Editing a nanobody against a bacterial SpoVG family protein

Target, a SpoVG family protein: MKDAIISEIQIVPIKPKDGLVGFVSFVLNGWFYLGSIGIYTRLDGNYRLTYPTKDSRNIFYPINREISDAIEKQVIIKFEEVTKPYDRHYKVDSR

Starting nanobody (VHH): EVQLVESGGGLVQAGGSLRLSCVASGITIANKFLAWYRQPPGNERDWVATIDIGGTNYADSVKGRFTVSRDNAKNTLYLQMNSLEPEDTATYYCWDAEYQIWGQGTLVTVSS

Predicted starting complex, target first:
């Protein structure tokens, strides 16, 4: 069974600034909408998620590495789909 | 069909305020991930603000001056712009991250 851990993944891309390239929101297991999650690129070319903090403490974050990696993978797939170099606002890309 | 229609733009003097509206149809905006972008004359579209269930985020250039909000009963996203500067002159667009669609834009001109 390969159920998606997250769904309704939504991306707001931004012009890169200090590694930040966008924000993401998603639904966790159909239970919670989670948002204000940053998408960062690092010098090694990999993407990372940064979960919201207050007073230097995360408000929420995945505590299981396998779950964290799965969430990150799903988000990155969507992020690359949204930011592909070809122009996605054309409706004529209907081959 | 999903549509976003911006309004509220116009000519305003530096230091003034405007409130932009983005009325959505074909979708309910409650709890959705929405954004404002702007396109200055002769430049690329640039991010201004986001709003989602977890809160709001702002570009550094507008932080403290602009406030994004929504009215679920009116299915409308707002951008309150205070302390406007000539550099804020642009066509402002709302954006829906789910459908990846833009509105048609509303022009804001800030004169010195």
């Amino acid at each position: 069974m390969k159920d998606a851990i997250i769904s309704e993944i939504q991306i707001v891309p931004i012009k890169p600034k200090d590694g930040l390239v966008g924000f993401v929101s998603f639904v966790l297991n159909g239970w919670f909408y989670l948002g204000s999650i940053g998408i960062y690129t690092r010098l090694d070319g990999n993407y990372r998620l940064t979960y919201p903090t207050k007073d230097s403490r995360n408000i929420f974050y995945p505590i299981n590495r396998e779950i964290s990696d799965a969430i990150e993978k799903q988000v990155i797939i969507k992020f690359e789909e949204v930011t592909k170099p070809y122009d996605r606002h054309y409706k004529v890309d209907s081959r | 069909e999903v549509q976003l229609v911006e309004s509220g733009g116009g000519l305003v003097q530096a230091g003034g305020s405007l409130r932009l509206s983005c009325v959505a149809s074909g979708i309910t905006i409650a709890n959705k991930f929405l954004a404002w972008y702007r396109q200055p004359p002769g430049n690329e579209r640039d991010w201004v603000a986001t709003i989602d269930i977890g809160g709001t985020n702002y570009a550094d250039s507008v932080k403290g001056r602009f406030t994004v909000s929504r009215d679920n009963a009116k299915n409308t996203l707002y951008l309150q712009m205070n302390s406007l500067e000539p550099e804020d002159t642009a066509t402002y667009y709302c954006w829906d991250a789910e459908y990846q669609i833009w509105g048609q834009g509303t022009l804001v001109t800030v004169s010195s």

The site lay mainly along target strands carrying Q10 to P13, F23 to S25 and Y33, bordered by loop residues such as E8, K17, G35 and S36. Nothing was measured at the bench: structures and outcomes alike were computed. Numbering runs sequentially along each chain, without an antibody scheme.

In the starting nanobody, F33 and A35 of CDR1 lay against the strands, while CDR2 reached target F23, Y33, G35 and S36. From the framework, Y37 hydrogen-bonded to the backbone of target P13, W47 covered target I14 and F23, and D60 made a salt bridge with target K17. All edits were to the nanobody, and each mutant was built on and compared with the current lead, initially this starting design.

The first mutant was G54A, in CDR2, where the glycine only grazed target S36. The predicted interaction with the target was essentially unaffected. The new methyl group rested against target G35, so there seemed to be room for it but little to gain. The edit was not kept.

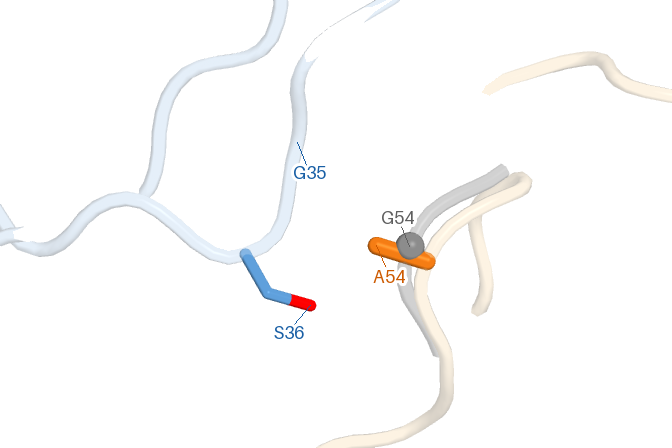
G54A beside target G35 and S36, with the old side chain gray, the new one orange and target residues blue, as in all the close-ups. Throughout, dashed lines are the polar contacts of just the one model drawn; the text goes by what most predictions agree on, which may be fewer bonds.

Next came T50V and D52V in CDR2 with E98Q in CDR3. T50 had rested on target V12, D52 had touched target G35 and hydrogen-bonded to S36, and E98 had brushed target Q10. Together these edits weakened predicted binding, and the mutant could not be placed reliably on the target. Valine cannot make the aspartate's side-chain hydrogen bonds, a plausible cost, though the edits were not separated.

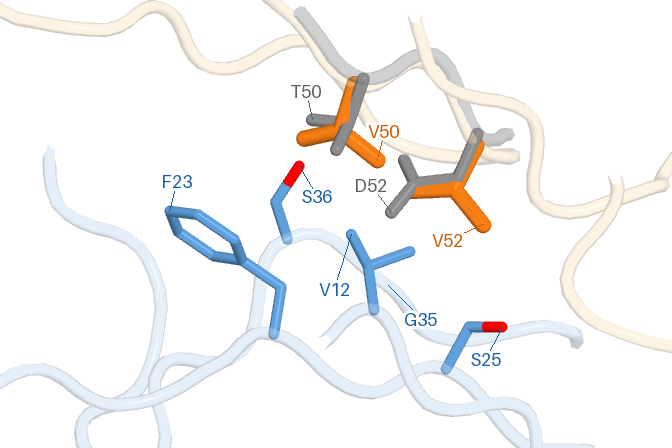
D52V and T50V with target V12, F23, S25, G35 and S36.

D52A, I53R and N57Y changed the CDR2 residues that met target G35 and S36, Y33, and F23, respectively. Following these edits, the modelled complex was far less stable, with no dependable binding geometry. Losing the carboxylate while adding large side chains nearby may have spoiled the loop's fit.

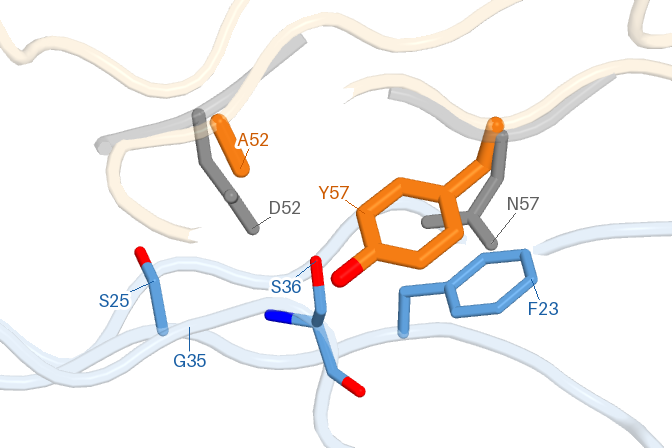
D52A and N57Y laid onto the earlier design's pose, with target F23, S25, G35 and S36.

A97L replaced a CDR3 alanine in light contact with target Q10, I11 and V12. Introducing it lowered predicted binding sharply and left the docking uncertain. As the only edit, it carried the blame. The alanine probably sat too close to the strand to be swapped for something as large as leucine.

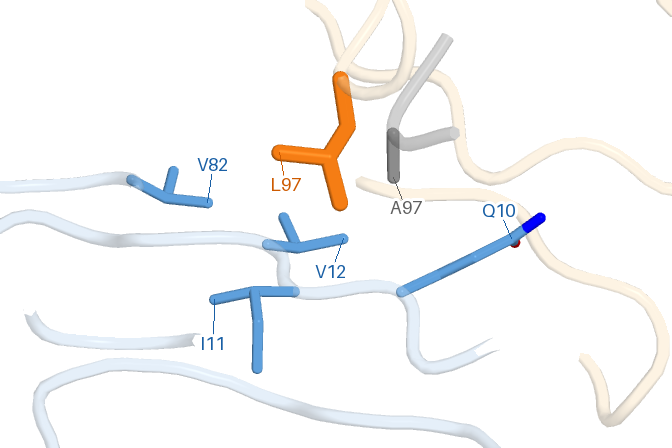
A97L with target Q10, I11, V12 and V82.

I29Y and N31R, at CDR1 positions with no consistent hold on the target, were then combined with G54A near target S36. This variant was predicted to bind more avidly and became the current lead. R31 formed a salt bridge with target E8, lay against target Y33 and made a backbone hydrogen bond to Q10. Y29 stayed out of the interface, and A54 again met target G35. Elsewhere, nanobody E44 paired with target K15, nanobody F33 lost target I11, and D52 traded target G35 and the S36 backbone for Y33. Arginine, long enough to skirt an aromatic ring and reach an acid, was the likeliest contributor, but it was not tested alone.

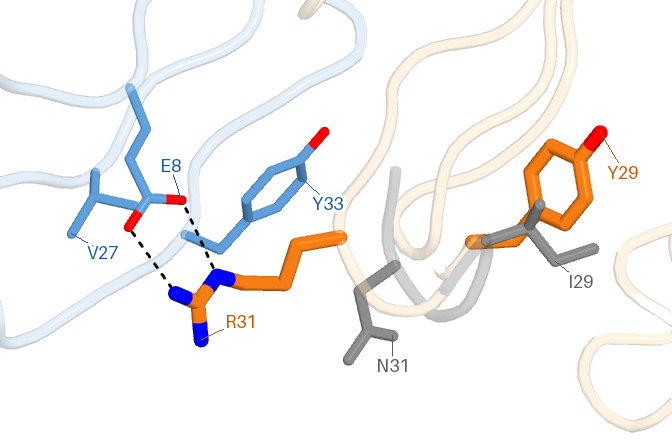
N31R and I29Y with target E8, V27 and Y33.

F33R was paired with G55P. Nanobody F33 had covered target Q10, V12, F23 and V24, with a backbone hydrogen bond to Q10, while G55 had skimmed target S36. The expected effect on affinity was severely detrimental, and no trustworthy complex emerged. Burying a charge on that largely nonpolar patch could have been responsible, as could forcing proline into a glycine position in CDR2.

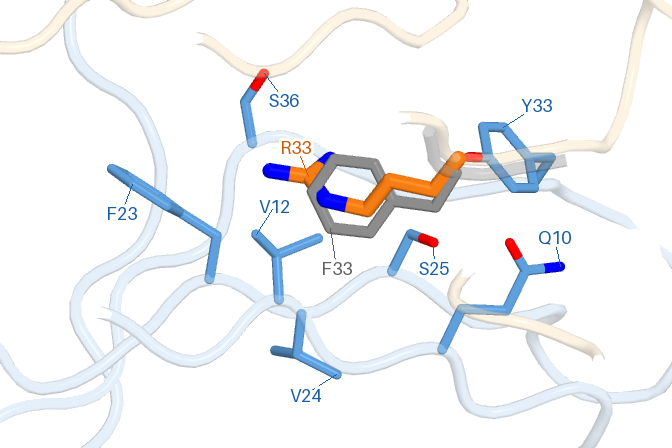
F33R with target Q10, V12, F23, V24, S25, Y33 and S36.

A54L and N57D altered the residues touching target G35 and F23. The modelled interaction suffered. L54 reached target Y33 as well as G35, but D57 nearly let go of F23, and the salt bridge between nanobody E44 and target K15 disappeared. A carboxylate is a poor neighbour for a phenyl face, which may have outweighed anything the leucine added.

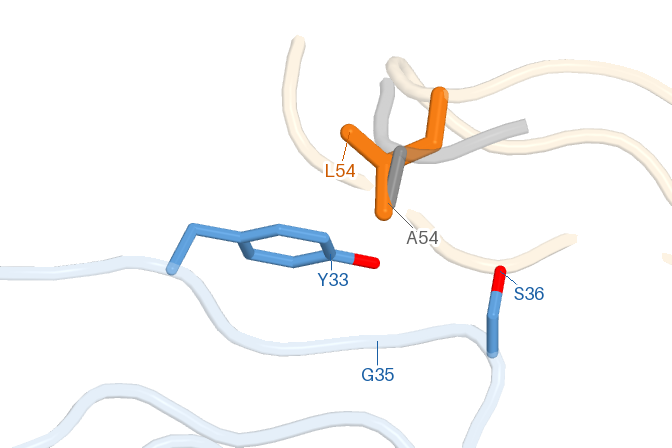
A54L with target Y33, G35 and S36.

W95Y changed a CDR3 tryptophan that hydrogen-bonded to the backbone of target I11 and leaned on V82 in a target helix. This single edit greatly strengthened predicted binding and was carried forward. Y95 made only glancing contact with I11 and V82, while nanobody E98 gained a backbone hydrogen bond to target Q10. Perhaps the smaller ring let CDR3 settle against the strand in this background, but the contacts did not fully explain so large a gain.

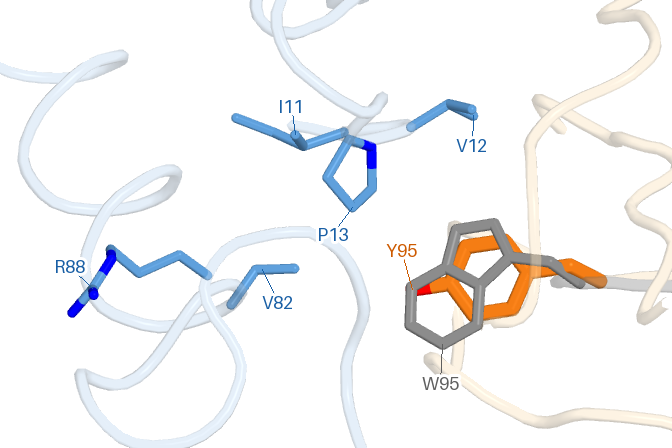
W95Y with target I11, V12, P13, V82 and R88.

N57W was then tried alone, replacing the asparagine against target F23. Following the edit, the complex was predicted to be much less stable. The tryptophan touched both F23 and S36, but T50 lost target V12, D52 lost its hydrogen bond to target Y33, and A54 left G35. The bulky ring apparently pushed the rest of CDR2 out of place.

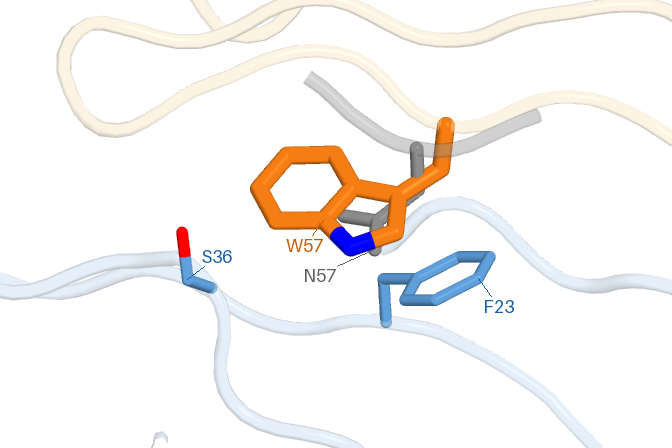
N57W with target F23 and S36.

In the R31N and K32R mutant, the outgoing arginine had engaged target E8, Q10 and Y33, while the lysine had only brushed Q10 and Y33. Introducing the pair lowered predicted binding. N31 kept the backbone bond to Q10 and the contact with Y33 but lost the E8 salt bridge, and R32 merely grazed Q10. The missing charge pair was the likely cost, which a neighbouring arginine did not make up.

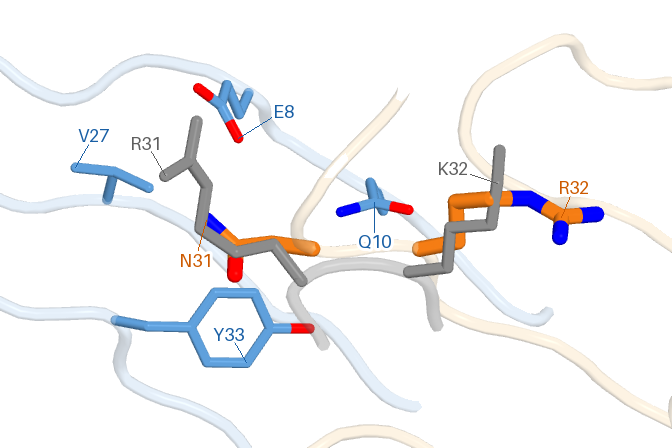
R31N and K32R with target E8, Q10, V27 and Y33.

F33M and I53L exchanged one hydrophobic residue for another, at the strand patch around target V12 and F23 and at target Y33, respectively. The variant was predicted to bind more avidly, and both edits entered the current lead. M33 kept the phenylalanine's contacts and added target I11 and S25, while L53 stayed on Y33. D52 moved from target Y33 back to G35 and hydrogen bonds with S36, and E98 lost some packing against Q10. Flexible methionine may have followed the surface better than a rigid ring, though leucine could have shared the credit.

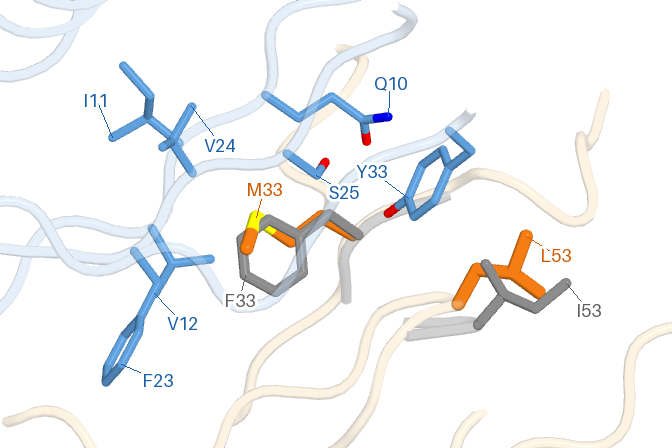
F33M and I53L with target Q10, I11, V12, F23, V24, S25 and Y33.

M33F then restored the ring on the strand patch, while L53A trimmed the side chain on target Y33. The predicted effect on affinity was detrimental. F33 gave up target I11 and S25, and E98 lost its backbone bond to Q10. A53 still touched target Y33, presumably covering less of it, so either edit could have contributed.

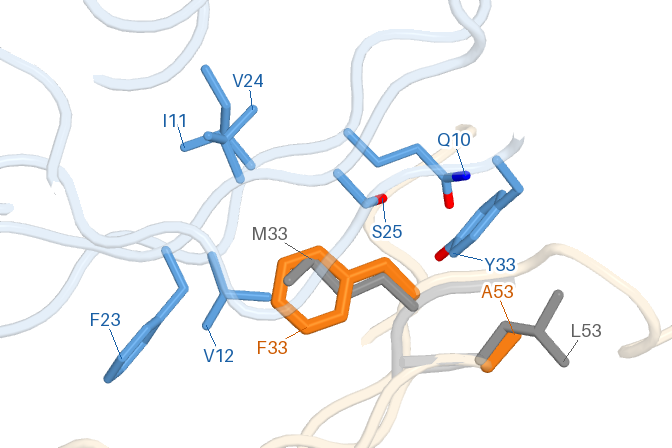
M33F and L53A with target Q10, I11, V12, F23, V24, S25 and Y33.

L53V, A54S and Y95W replaced residues that by now rested on target Y33, G35 and V12, respectively. The computed interaction suffered badly, despite many new contacts. V53 added target L34, S54 hydrogen-bonded to the G35 backbone, W95 spread across target I11 to P13 and V82, and nanobody R31, D52 and N57 also gained contacts. E98 again lost its backbone bond to target Q10, which might have mattered, but the size of the drop had no clear structural explanation.

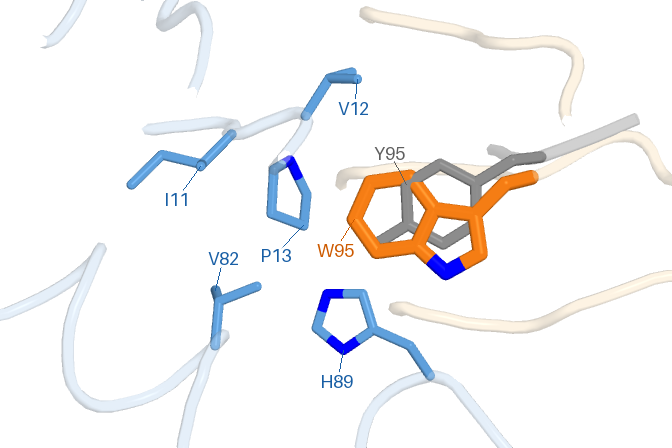
Y95W with target I11, V12, P13, V82 and H89.

N57W returned with A97T, at positions touching target F23 and Q10. The pair weakened predicted binding severely. W57 again met F23 and S36, and T97 hydrogen-bonded to Q10 and reached I11, but Y95 lost target V12 and E98 lost its backbone bond to Q10. N57W had already been very costly alone, so the threonine could not be judged separately.

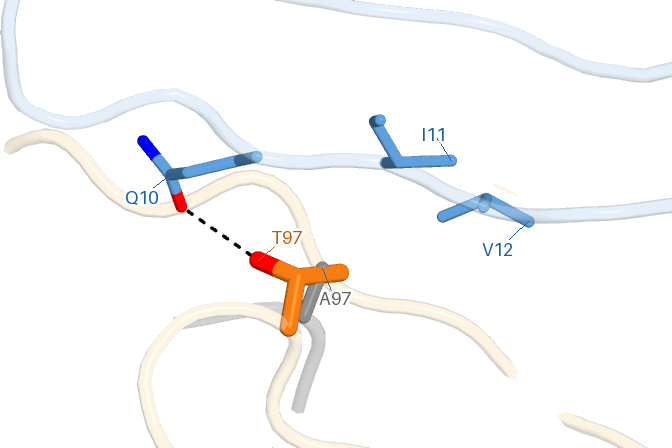
A97T with target Q10, I11 and V12.

Y95W was next combined with E98H. Y95 had rested on target V12, and E98 had bonded to Q10 through its backbone. Following these edits, the modelled complex was about equally stable, and the current lead stayed. W95 hydrogen-bonded to the target I11 backbone, while H98 kept the Q10 bond and added packing there. Nanobody Y29 picked up target E8, and M33 lost I11. Tryptophan was therefore tolerable here, possibly because the backbone link to Q10 survived.

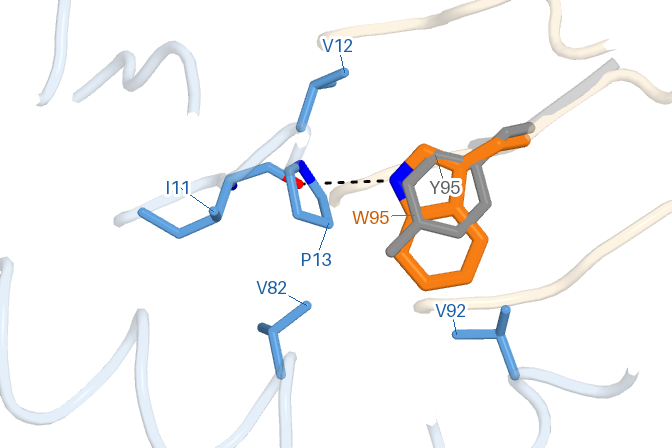
Y95W with target I11, V12, P13, V82 and V92.

R31K, T50S and N57Y changed the partners of target E8, V12 and F23, respectively. Introducing them lowered predicted binding. K31 preserved the arginine's interactions, salt bridge included, and S50 still touched V12, but Y57 left F23 to hydrogen-bond with S36. D52 shifted toward target Y33, losing G35 and a hydrogen bond to S36, and Y95 lost V12. Another large ring disturbing CDR2 seemed the likeliest cause.

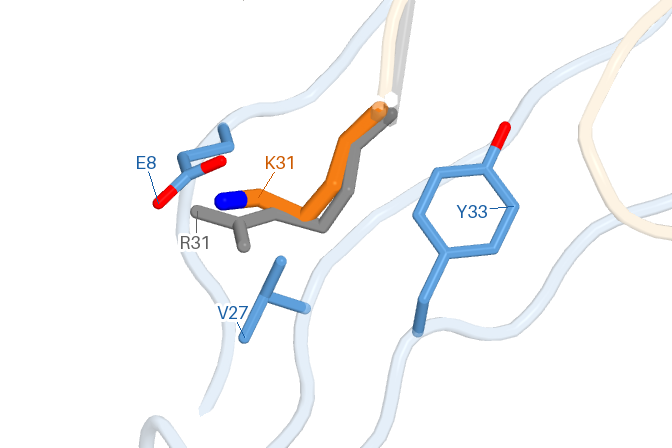
R31K with target E8, V27 and Y33.

R31G and M33F altered the CDR1 residues that engaged target E8 and Y33 and the strand patch, both backbone-bonded to Q10. This variant was expected to bind less avidly than the current lead. G31 made no lasting contact. F33 covered the same residues as methionine but lost its Q10 bond, and E98 traded its own for simple packing. Losing both the salt bridge and the backbone pairing probably explained the decline.

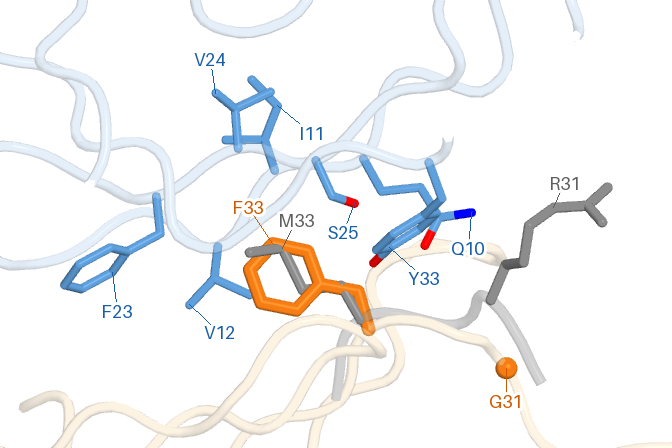
M33F and R31G with target Q10, I11, V12, F23, V24, S25 and Y33.

A35Y and L53K replaced an alanine against target V12 and the leucine on target Y33. The predicted effect on affinity was strongly detrimental, and the model found no convincing way to dock the mutant. Tyrosine probably could not fit where a methyl group already met V12, although the new charge beside Y33 may also have hurt.

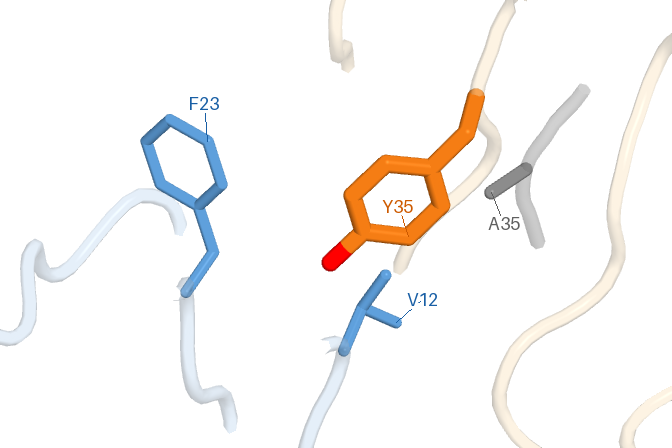
A35Y with target V12 and F23.

The best design overall carried I29Y, N31R, F33M, I53L, G54A and W95Y. It had a confidently modelled interface and was predicted to bind far better than the starting nanobody.

Final sequence: EVQLVESGGGLVQAGGSLRLSCVASGITYARKMLAWYRQPPGNERDWVATIDLAGTNYADSVKGRFTVSRDNAKNTLYLQMNSLEPEDTATYYCYDAEYQIWGQGTLVTVSS

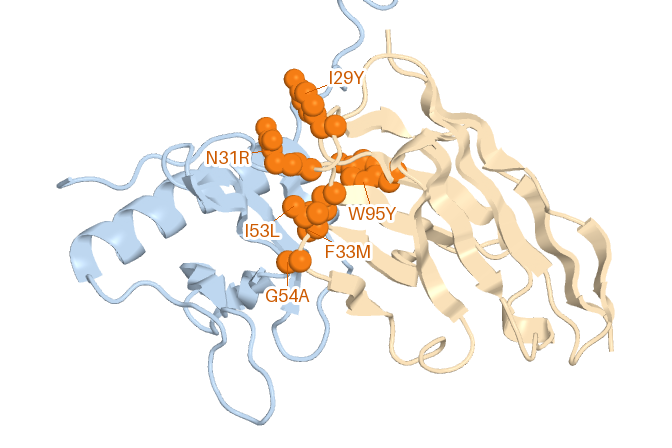
The whole final complex, with the target pale blue, the nanobody pale orange and side chains that differ from the start as orange spheres.

For this target, the predictions favored backbone hydrogen bonds to Q10 from nanobody positions 31, 33 and 98, supported by close nonpolar packing around target V12 and F23. They favored a long, positive side chain at 31 for target E8, methionine at 33, alanine at 35 and 97, and threonine at 50. Tyrosine at 95 gave the clearest single gain, though tryptophan was tolerated alongside H98. In CDR2, the preferred set was aspartate at 52 for target S36, leucine at 53 for target Y33, a small residue at 54 and asparagine at 57. Framework Y37, W47 and D60 completed the interface but were never varied.

The clearest things to avoid were bulk at 57 and 97, each very costly as a single edit. Evidence from combined edits also argued against a large residue at 35, positive charge at 33 or 53, proline at 55, and losing either D52 or the charge at 31. Extra contacts often accompanied weaker predicted binding, especially when a new side chain displaced those its neighbours already made.